Student: The target is an antibiotic biosynthesis monooxygenase from Sebaldella: MVVVTAKMFFNQGKLKEAENILKELIEKTNQEDGCIEYKSYLSNSSSDEIVIIEKWESQAHLDAHMKTKHFTELLPKIGEMCSKKTEISVYSPLI

The starting binder is an antibody Fv: VH: QVQLQESGPGLVAPSQSLSITCTVSGFELKNTTVNWVRQPPGKGLEWLGMIESDGDTYYNSALKSRLSISKDNSKSQVFLKMNSLHTDDTARYYCARDSIIDLLYWGQGTTLTVSS VL: DIVLTQSPASLSASVGETVTITCRASGNVDGLVAWYQQKQGKSPQLLVYYSYILADGVPSRFSGSGSGTQYSLKINSLQPEDFGSYYCQHDGSKSSTFGGGTKLEIK

In silico complex, binder last:
């Protein structure tokens, strides 16, 4: 199992505009083979910062995710609304 | 139209300090990260550092003691300063806009020659 | 700090051939690899980001692949305009590094 956190930083006021794109990305990602969990969370300290917390059965499933049409088409659109690069961290289960 | 343009002194003596300016248009610096990259003649690309939308800076660890990046959001300008210049600092210096889509927009670069 | 080892350093090929350039990271970079083309005297141009995604306007004969520490750029059916230098990059959240480059020359 591979766990991923992806922190996204939106330009002021742009998160609201991105919500439908994010919803489509999340819905389609949750239909992927090997997707255990794919959910977005709003930061309590900034209304322009979110994190997506992802759980994948394997690295191969995560690699396949990055080749999907919904990832490759939607991610650039989200990126146009961001103020800086997404912070990605990858974890293995500890316990 | 996203555009970045570098300007600098062209020729500088060893041990002196350098300041190169990146002037941007078509986007707001307060909303964007800008990177500095250099390329010595006939050699590869070397990342120097970046300044994020909020003003935080990060540097190539090998050069960190000599580098300073700053910006003026109101003038749409990013500044690269480098101290204690060596002849090995001779290169073309680029600024590039960073986003979720890596370094898509680059300036044309400006050449710095460090020579006595 | 991540070190990227690009191979080969230089490569000769003919128009119409298929070539593969590799980039090996000193640690896991989690697919955060970009590829750039640089023609002589020009600024670098982004080809691939997130190891797989073609930048807008990049021909489909380019493709990126890899995971973990091993990444590749493949160029199918080389065209005259494809000759130049190629660089991989790991673009982390607070640091970045380039591979040493691959010079692709006409045979």
């Amino acid at each position: 199992m591979v766990v991923v956190t992806a922190k996204m930083f939106f330009n002021q006021g742009k998160l609201k505009e991105a919500e439908n794109i994010l919803k489509e990305l999340i819905e389609k990602t949750n239909q992927e083979d090997g997707c255990i969990e794919y959910k977005s969370y709003l930061s309590n300290s900034s209304s322009d910062e979110i994190v997506i917390i992802e759980k994948w059965e394997s690295q191969a499933h995560l690699d396949a995710h990055m080749k999907t049409k919904h990832f490759t088409e939607l991610l650039p659109k989200i990126g146009e609304m961001c103020s800086k690069k997404t912070e990605i961290s990858v974890y293995s289960p500890l316990i | 139209q996203v555009q970045l343009q570098e300007s600098g002194p062209g020729l500088v003596a060893p041990s002196q300090s350098l300041s190169i300016t990146c002037t941007v248009s078509g986007f707001e610096l307060k909303n964007t990260t800008v990177n500095w990259v250099r390329q010595p003649p006939g050699k590869g690309l070397e990342w120097l550092g970046m300044i994020e939308s909020d003003g935080d800076t990060y540097y190539n660890s090998a050069l960190k003691s000599r580098l300073s990046i700053s910006k003026d959001n109101s003038k749409s300008q990013v500044f690269l300063k480098m101290n204690s210049l060596h002849t090995d600092d001779t290169a073309r210096y680029y600024c590039a806009r960073d986003s979720i889509i890596d370094l898509l927009y680059w300036g044309q670069g400006t050449t710095l020659t460090v020579s006595s | 700090d991540i070190v990227l080892t690009q191979s080969p350093a230089s490569l000769s090929a003919s128009v119409g051939e298929t070539v593969t350039i590799t980039c090996r990271a000193s640690g896991n970079v989690d697919g955060l690899v970009a590829w750039y083309q640089q023609k002589q005297g020009k600024s670098p141009q982004l080809l691939v980001y997130y190891s797989y995604i073609l930048a807008d306007g990049v021909p489909s004969r380019f493709s990126g692949s890899g995971s973990g520490t091993q990444y590749s750029l493949k160029i199918n059916s080389l065209q005259p305009e494809d000759f130049g230098s190629y660089y991989c990059q790991h673009d982390g959240s607070k640091s970045s590094t380039f591979g040493g480059g691959t010079k692709l020359e006409i045979k």

Where do they meet?

Tutor: Along a helical face bearing Phe71 and Leu75, a loop with Lys84 and Lys85, and a strand through Ile88. H: and L: mark the heavy and light chains, each numbered sequentially; unprefixed residues are the target's. All structures and binding outcomes here are computed, not measured.

Student: The first candidate has arginine in place of H:Ser53, which touches Ser83, and asparagine in place of H:Asp98, which pairs with Lys85. Is binding preserved?

Tutor: No, predicted binding drops, and no reliable pose emerges. Both replacements make the binder more positive near the lysines, which may be unfavorable.

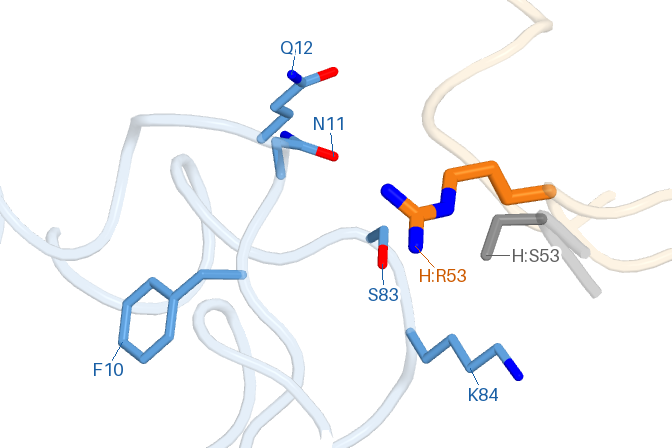
Arginine in place of H:Ser53 near Ser83 and Lys84, with old side chains gray, new ones orange and target residues blue. These views use one predicted model apiece and draw its polar contacts as dashes; the description keeps to bonds found in a majority of the models.

Student: Take glutamine in place of H:Ile101, against Pro76, and phenylalanine in place of L:Tyr52, against Lys67. Better or worse than the incumbent, the best design so far?

Tutor: Neither; about the same in prediction. Glutamine still meets Pro76, and phenylalanine lies against Asp63, Met66 and Lys67, so the hydroxyl seems dispensable.

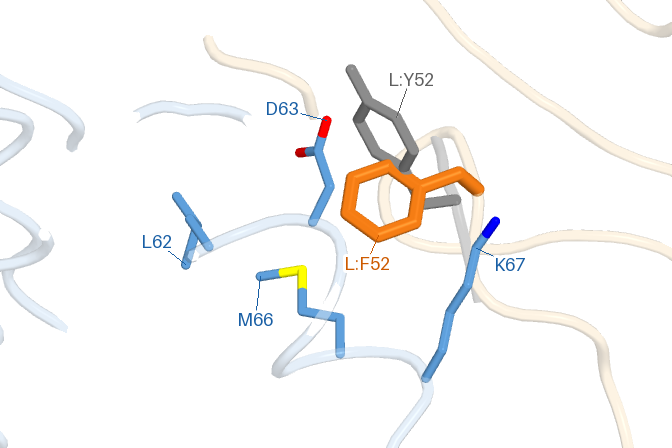
Phenylalanine in place of L:Tyr52, with Asp63, Met66 and Lys67.

Student: What about valine in place of L:Ile53, on Phe71 and Thr72, with lysine in place of L:Asp91, which salt-bridges Lys85? Harmful or helpful?

Tutor: Harmful, the prediction suggests, leaving the pose uncertain. Lysine facing Lys85 could turn attraction into repulsion, though this pair cannot assign blame.

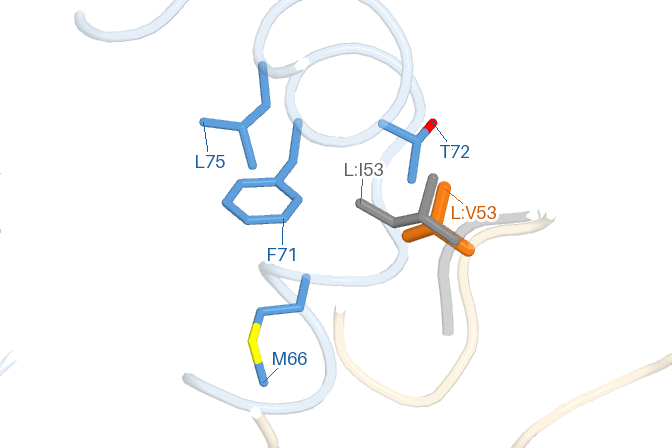
Valine in place of L:Ile53, with Met66, Phe71 and Thr72.

Student: Would tryptophan in place of L:Tyr52, beside Lys67, hurt the grip?

Tutor: Yes, it is expected to weaken binding. There is no trustworthy pose to inspect, but the double ring may be too bulky.

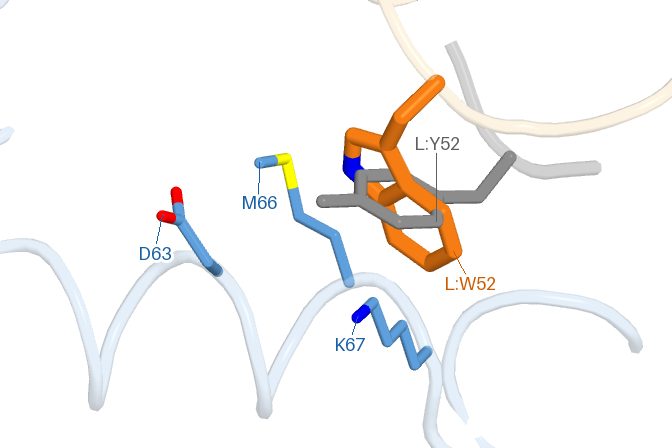
Tryptophan in place of L:Tyr52, near Asp63, Met66 and Lys67.

Student: L:Tyr50 rests on Phe71 and Leu75. Does binding survive valine in its place?

Tutor: It is reduced in the model, with no dependable pose. Valine probably cannot reach across the hydrophobic surface the ring covers.

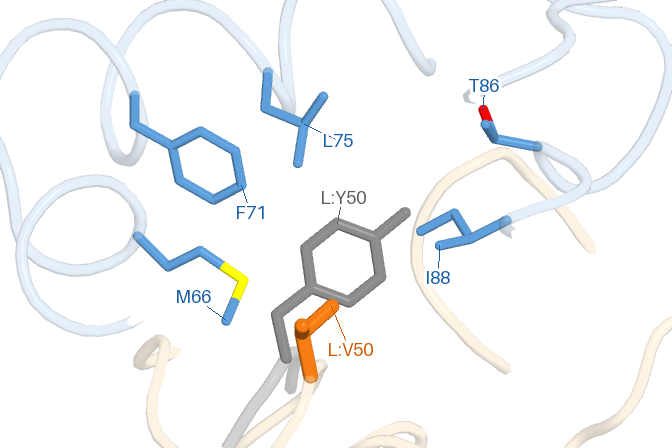
Valine in place of L:Tyr50, near Phe71, Leu75 and Ile88.

Student: Is serine in place of L:Asp30, which touches Val90, better or worse?

Tutor: Predicted binding is about level. Serine keeps that contact, which apparently needs no charge. Elsewhere, H:Glu52 packs against Lys84 and H:Asp102 loses its bridge to Lys85.

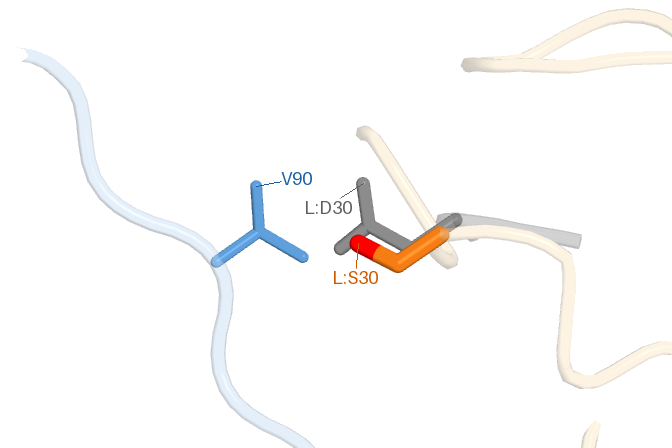
Serine in place of L:Asp30, beside Val90.

Student: Does valine in place of L:Ile53, on Phe71 and Thr72, help or harm by itself?

Tutor: Neither, in the prediction. Valine keeps Phe71 and trades Thr72 for Met66. That points to L:Lys91 as the trouble in the earlier pair.

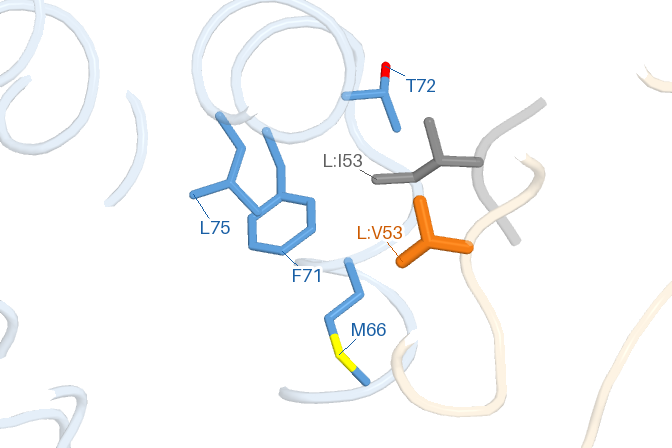
Valine in place of L:Ile53, with Met66, Phe71, Thr72 and Leu75.

Student: Consider glutamate in place of H:Asp102, another partner of Lys85, and histidine in place of L:Tyr52, by Lys67. Would the grip suffer?

Tutor: No, modelled binding holds steady. Glutamate makes no lasting contact, histidine only grazes Gln59 and Asp63, and contacts with Asn11 and Pro76 lapse. H:Asp98 now packs on Lys85, perhaps compensating.

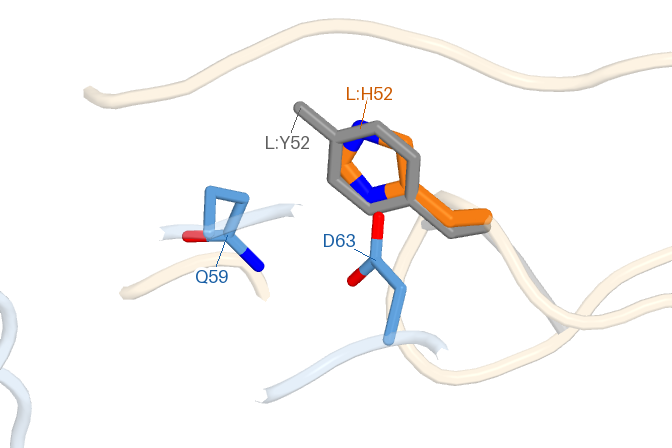
Histidine in place of L:Tyr52, with Gln59 and Asp63.

Student: H:Ser99 hydrogen-bonds to Lys85 through backbone. Is binding preserved with glutamate in its place?

Tutor: No, it is predicted to fall, and the pose becomes uncertain. A longer, charged side chain may fit poorly there, even with a lysine nearby.

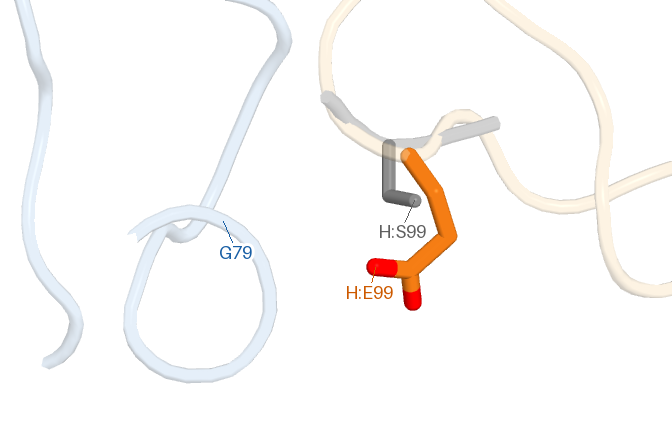
Glutamate in place of H:Ser99, near Gly79.

Student: How does the incumbent compare with tyrosine in place of both H:Asp98, bridged to Lys85, and L:Gly92, which has no steady contact?

Tutor: They come out about equal in predicted binding. H:Tyr98 packs on Lys85, while L:Tyr92 finds no stable partner. Glu87 gains a bridge to L:Lys94 but sits near the like-charged H:Glu52, and the Pro76 contact goes. The H:Asp98 bridge looks replaceable, so the starting design remains the incumbent.

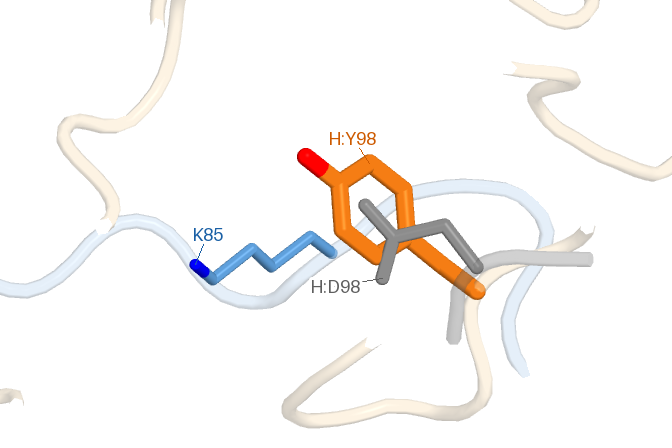
Tyrosine in place of H:Asp98, beside Lys85.

Student: H:Thr32 only brushes Ser83. Is lysine in its place harmful or helpful?

Tutor: Helpful, with a large predicted gain, and this becomes the incumbent. Lysine hydrogen-bonds to the backbone of Glu80 and Cys82, where the helix ends. Carbonyls exposed at a helix end suit a positive amine, which likely explains the gain. H:Ser53 also leaves Ser83, and H:Glu52 packs on Lys84.

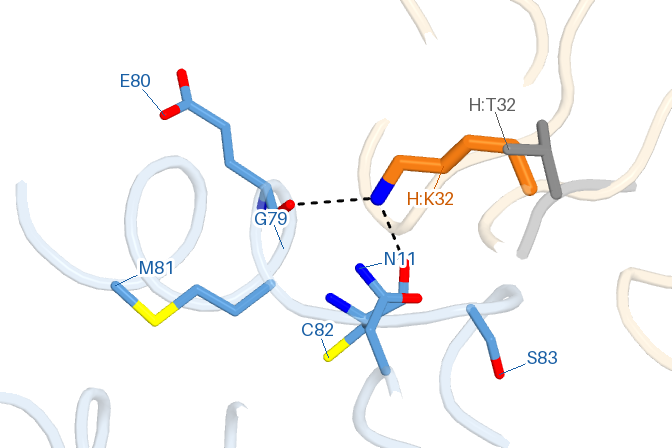
Lysine in place of H:Thr32, with Gly79, Glu80, Cys82 and Ser83.

Student: Now take aspartate in place of H:Thr33, glutamate in place of H:Asp98, glycine in place of H:Ser99 and threonine in place of H:Asp102. In the incumbent, H:Thr33 bonds to Ser83's backbone, the middle two skim Lys85, and H:Asp102 bridges it. Would this hurt?

Tutor: Yes, predicted binding weakens greatly. H:Asp33 merely grazes Ser83 and Lys84, positions 98 and 99 still skim Lys85, and H:Thr102 loses contact. The bridge from H:Glu52 to Lys84 and the Val90 contact also go. New backbone bonds to Gly79 and Thr86 apparently cannot compensate, but no single replacement can be blamed.

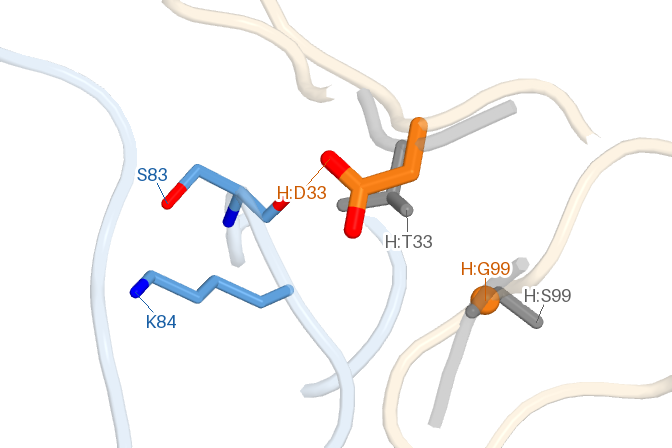
Aspartate in place of H:Thr33 and glycine in place of H:Ser99, with Ser83 and Lys84.

Student: Is binding preserved with valine in place of L:Ile53, on Phe71 and Thr72, plus serine in place of L:Asp91, bridged to Lys85?

Tutor: Preserved and improved, by prediction, so both carry forward. Valine packs on Met66, while serine hydrogen-bonds to Lys85 and lies against it. Valine alone was neutral on the starting design, which hints at serine, but they are not separated here.

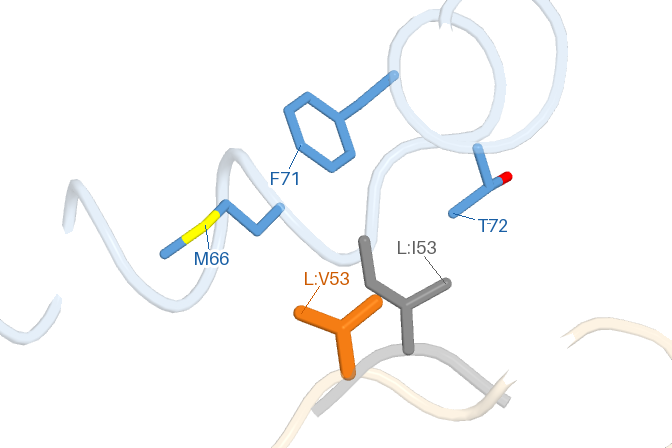
Valine in place of L:Ile53, with Met66, Phe71 and Thr72.

Student: H:Tyr105 is just within reach of Glu80. Better or worse with glutamate in its place?

Tutor: Neither, as modelled, so the incumbent stays. Glutamate has no steady target contact, and the position seems peripheral.

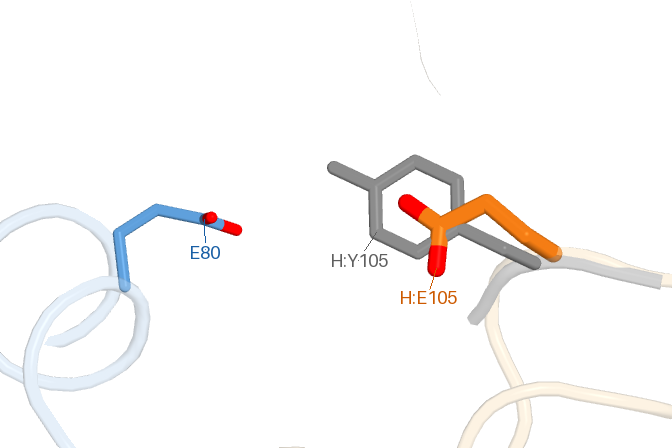
Glutamate in place of H:Tyr105, near Glu80.

Student: Does asparagine in place of L:Leu32, which packs on Ile88, help or harm?

Tutor: It helps predicted binding and joins the incumbent. The amide hydrogen-bonds to Ile88's backbone, plausibly satisfying an exposed strand edge as leucine's side chain cannot. L:Asp30 also gains Ser89, while L:Tyr50 leaves Phe71.

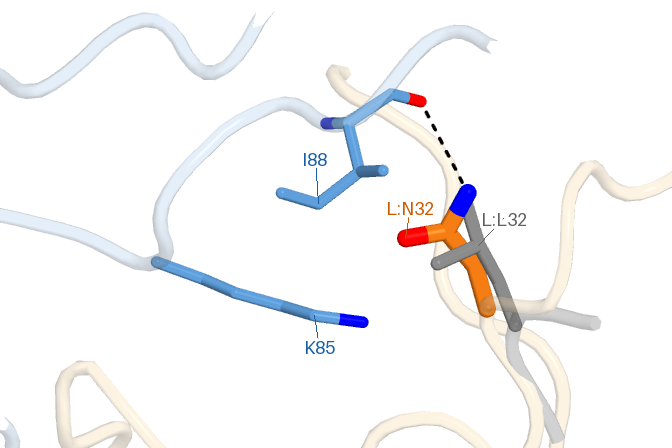
Asparagine in place of L:Leu32, with Lys85 and Ile88.

Student: H:Ile100 sits on Leu75, Gly79 and Thr86. Would leucine in its place loosen the hold?

Tutor: No, computed binding stays level, and the incumbent stands. Leucine keeps Leu75 and Gly79, drops Thr86, and reaches Met8, Ile78 and Cys82. Either hydrophobic shape seems adequate.

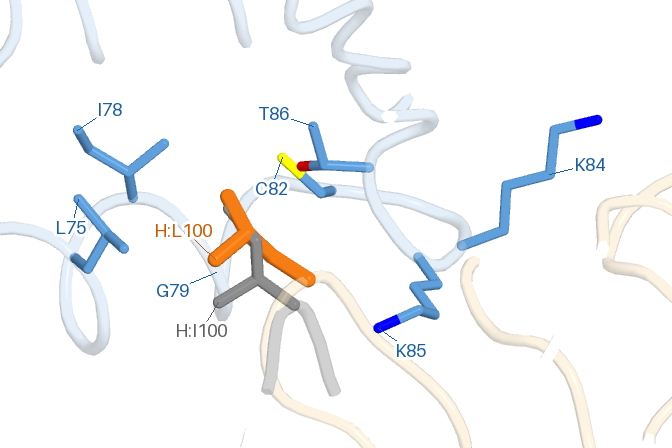
Leucine in place of H:Ile100, with Leu75, Ile78, Gly79 and Cys82.

Student: Suppose leucine in place of H:Ile100 comes with valine in place of L:Tyr52, serine in place of L:Gly92 and proline in place of L:Ser93. The tyrosine now bonds to Asp63 and packs on it and Met66, the glycine has no steady partner, and L:Ser93 grazes Glu87. Is binding preserved?

Tutor: Preserved and improved in the prediction, so all are kept. Leucine covers Leu75 and Gly79, valine packs on Asp63 and Met66 without the hydrogen bond, and L:Ser92 makes no lasting contact. Proline packs on Glu87 and may stiffen its loop. Leucine alone was neutral, so the light-chain replacements probably contribute, though none is isolated.

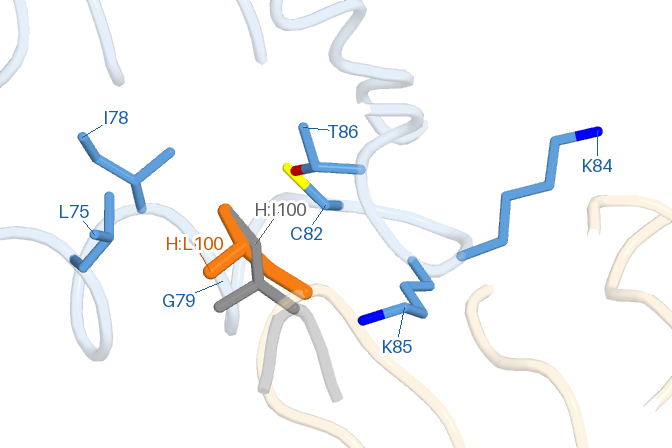
Leucine in place of H:Ile100, with Leu75, Gly79 and Thr86.

Student: Which design is best overall?

Tutor: That one, with a confidently modelled interface and far better predicted binding than the start: VH: QVQLQESGPGLVAPSQSLSITCTVSGFELKNKTVNWVRQPPGKGLEWLGMIESDGDTYYNSALKSRLSISKDNSKSQVFLKMNSLHTDDTARYYCARDSLIDLLYWGQGTTLTVSS VL: DIVLTQSPASLSASVGETVTITCRASGNVDGNVAWYQQKQGKSPQLLVYYSVVLADGVPSRFSGSGSGTQYSLKINSLQPEDFGSYYCQHSSPKSSTFGGGTKLEIK

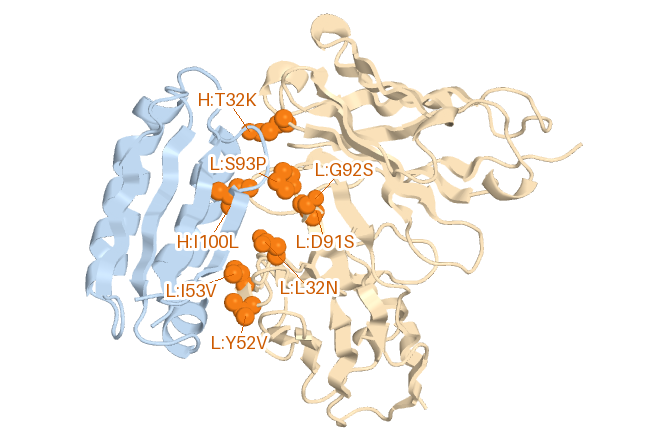
The final complex, with the target pale blue, the binder pale orange and side chains that differ from the start as orange spheres.

Student: So what does this target want?

Tutor: The predictions favor hydrogen bonds to its exposed backbone: lysine at H:32 for Glu80 and Cys82, asparagine at L:32 for Ile88, and the retained H:Thr33 for Ser83. Around these, they favor H:Glu52 and H:Asp102 facing Lys84 and Lys85, H:Arg97 pairing with Glu80, and a small polar serine at L:91.

The hydrophobic surface suits leucine or isoleucine at H:100, tyrosine at L:50, and side chains as small as valine at L:52 and L:53. The predictions argue against tryptophan at L:52, valine at L:50, glutamate at H:99 and, less certainly, new positive charge facing the two lysines or several simultaneous changes to the residues holding their loop.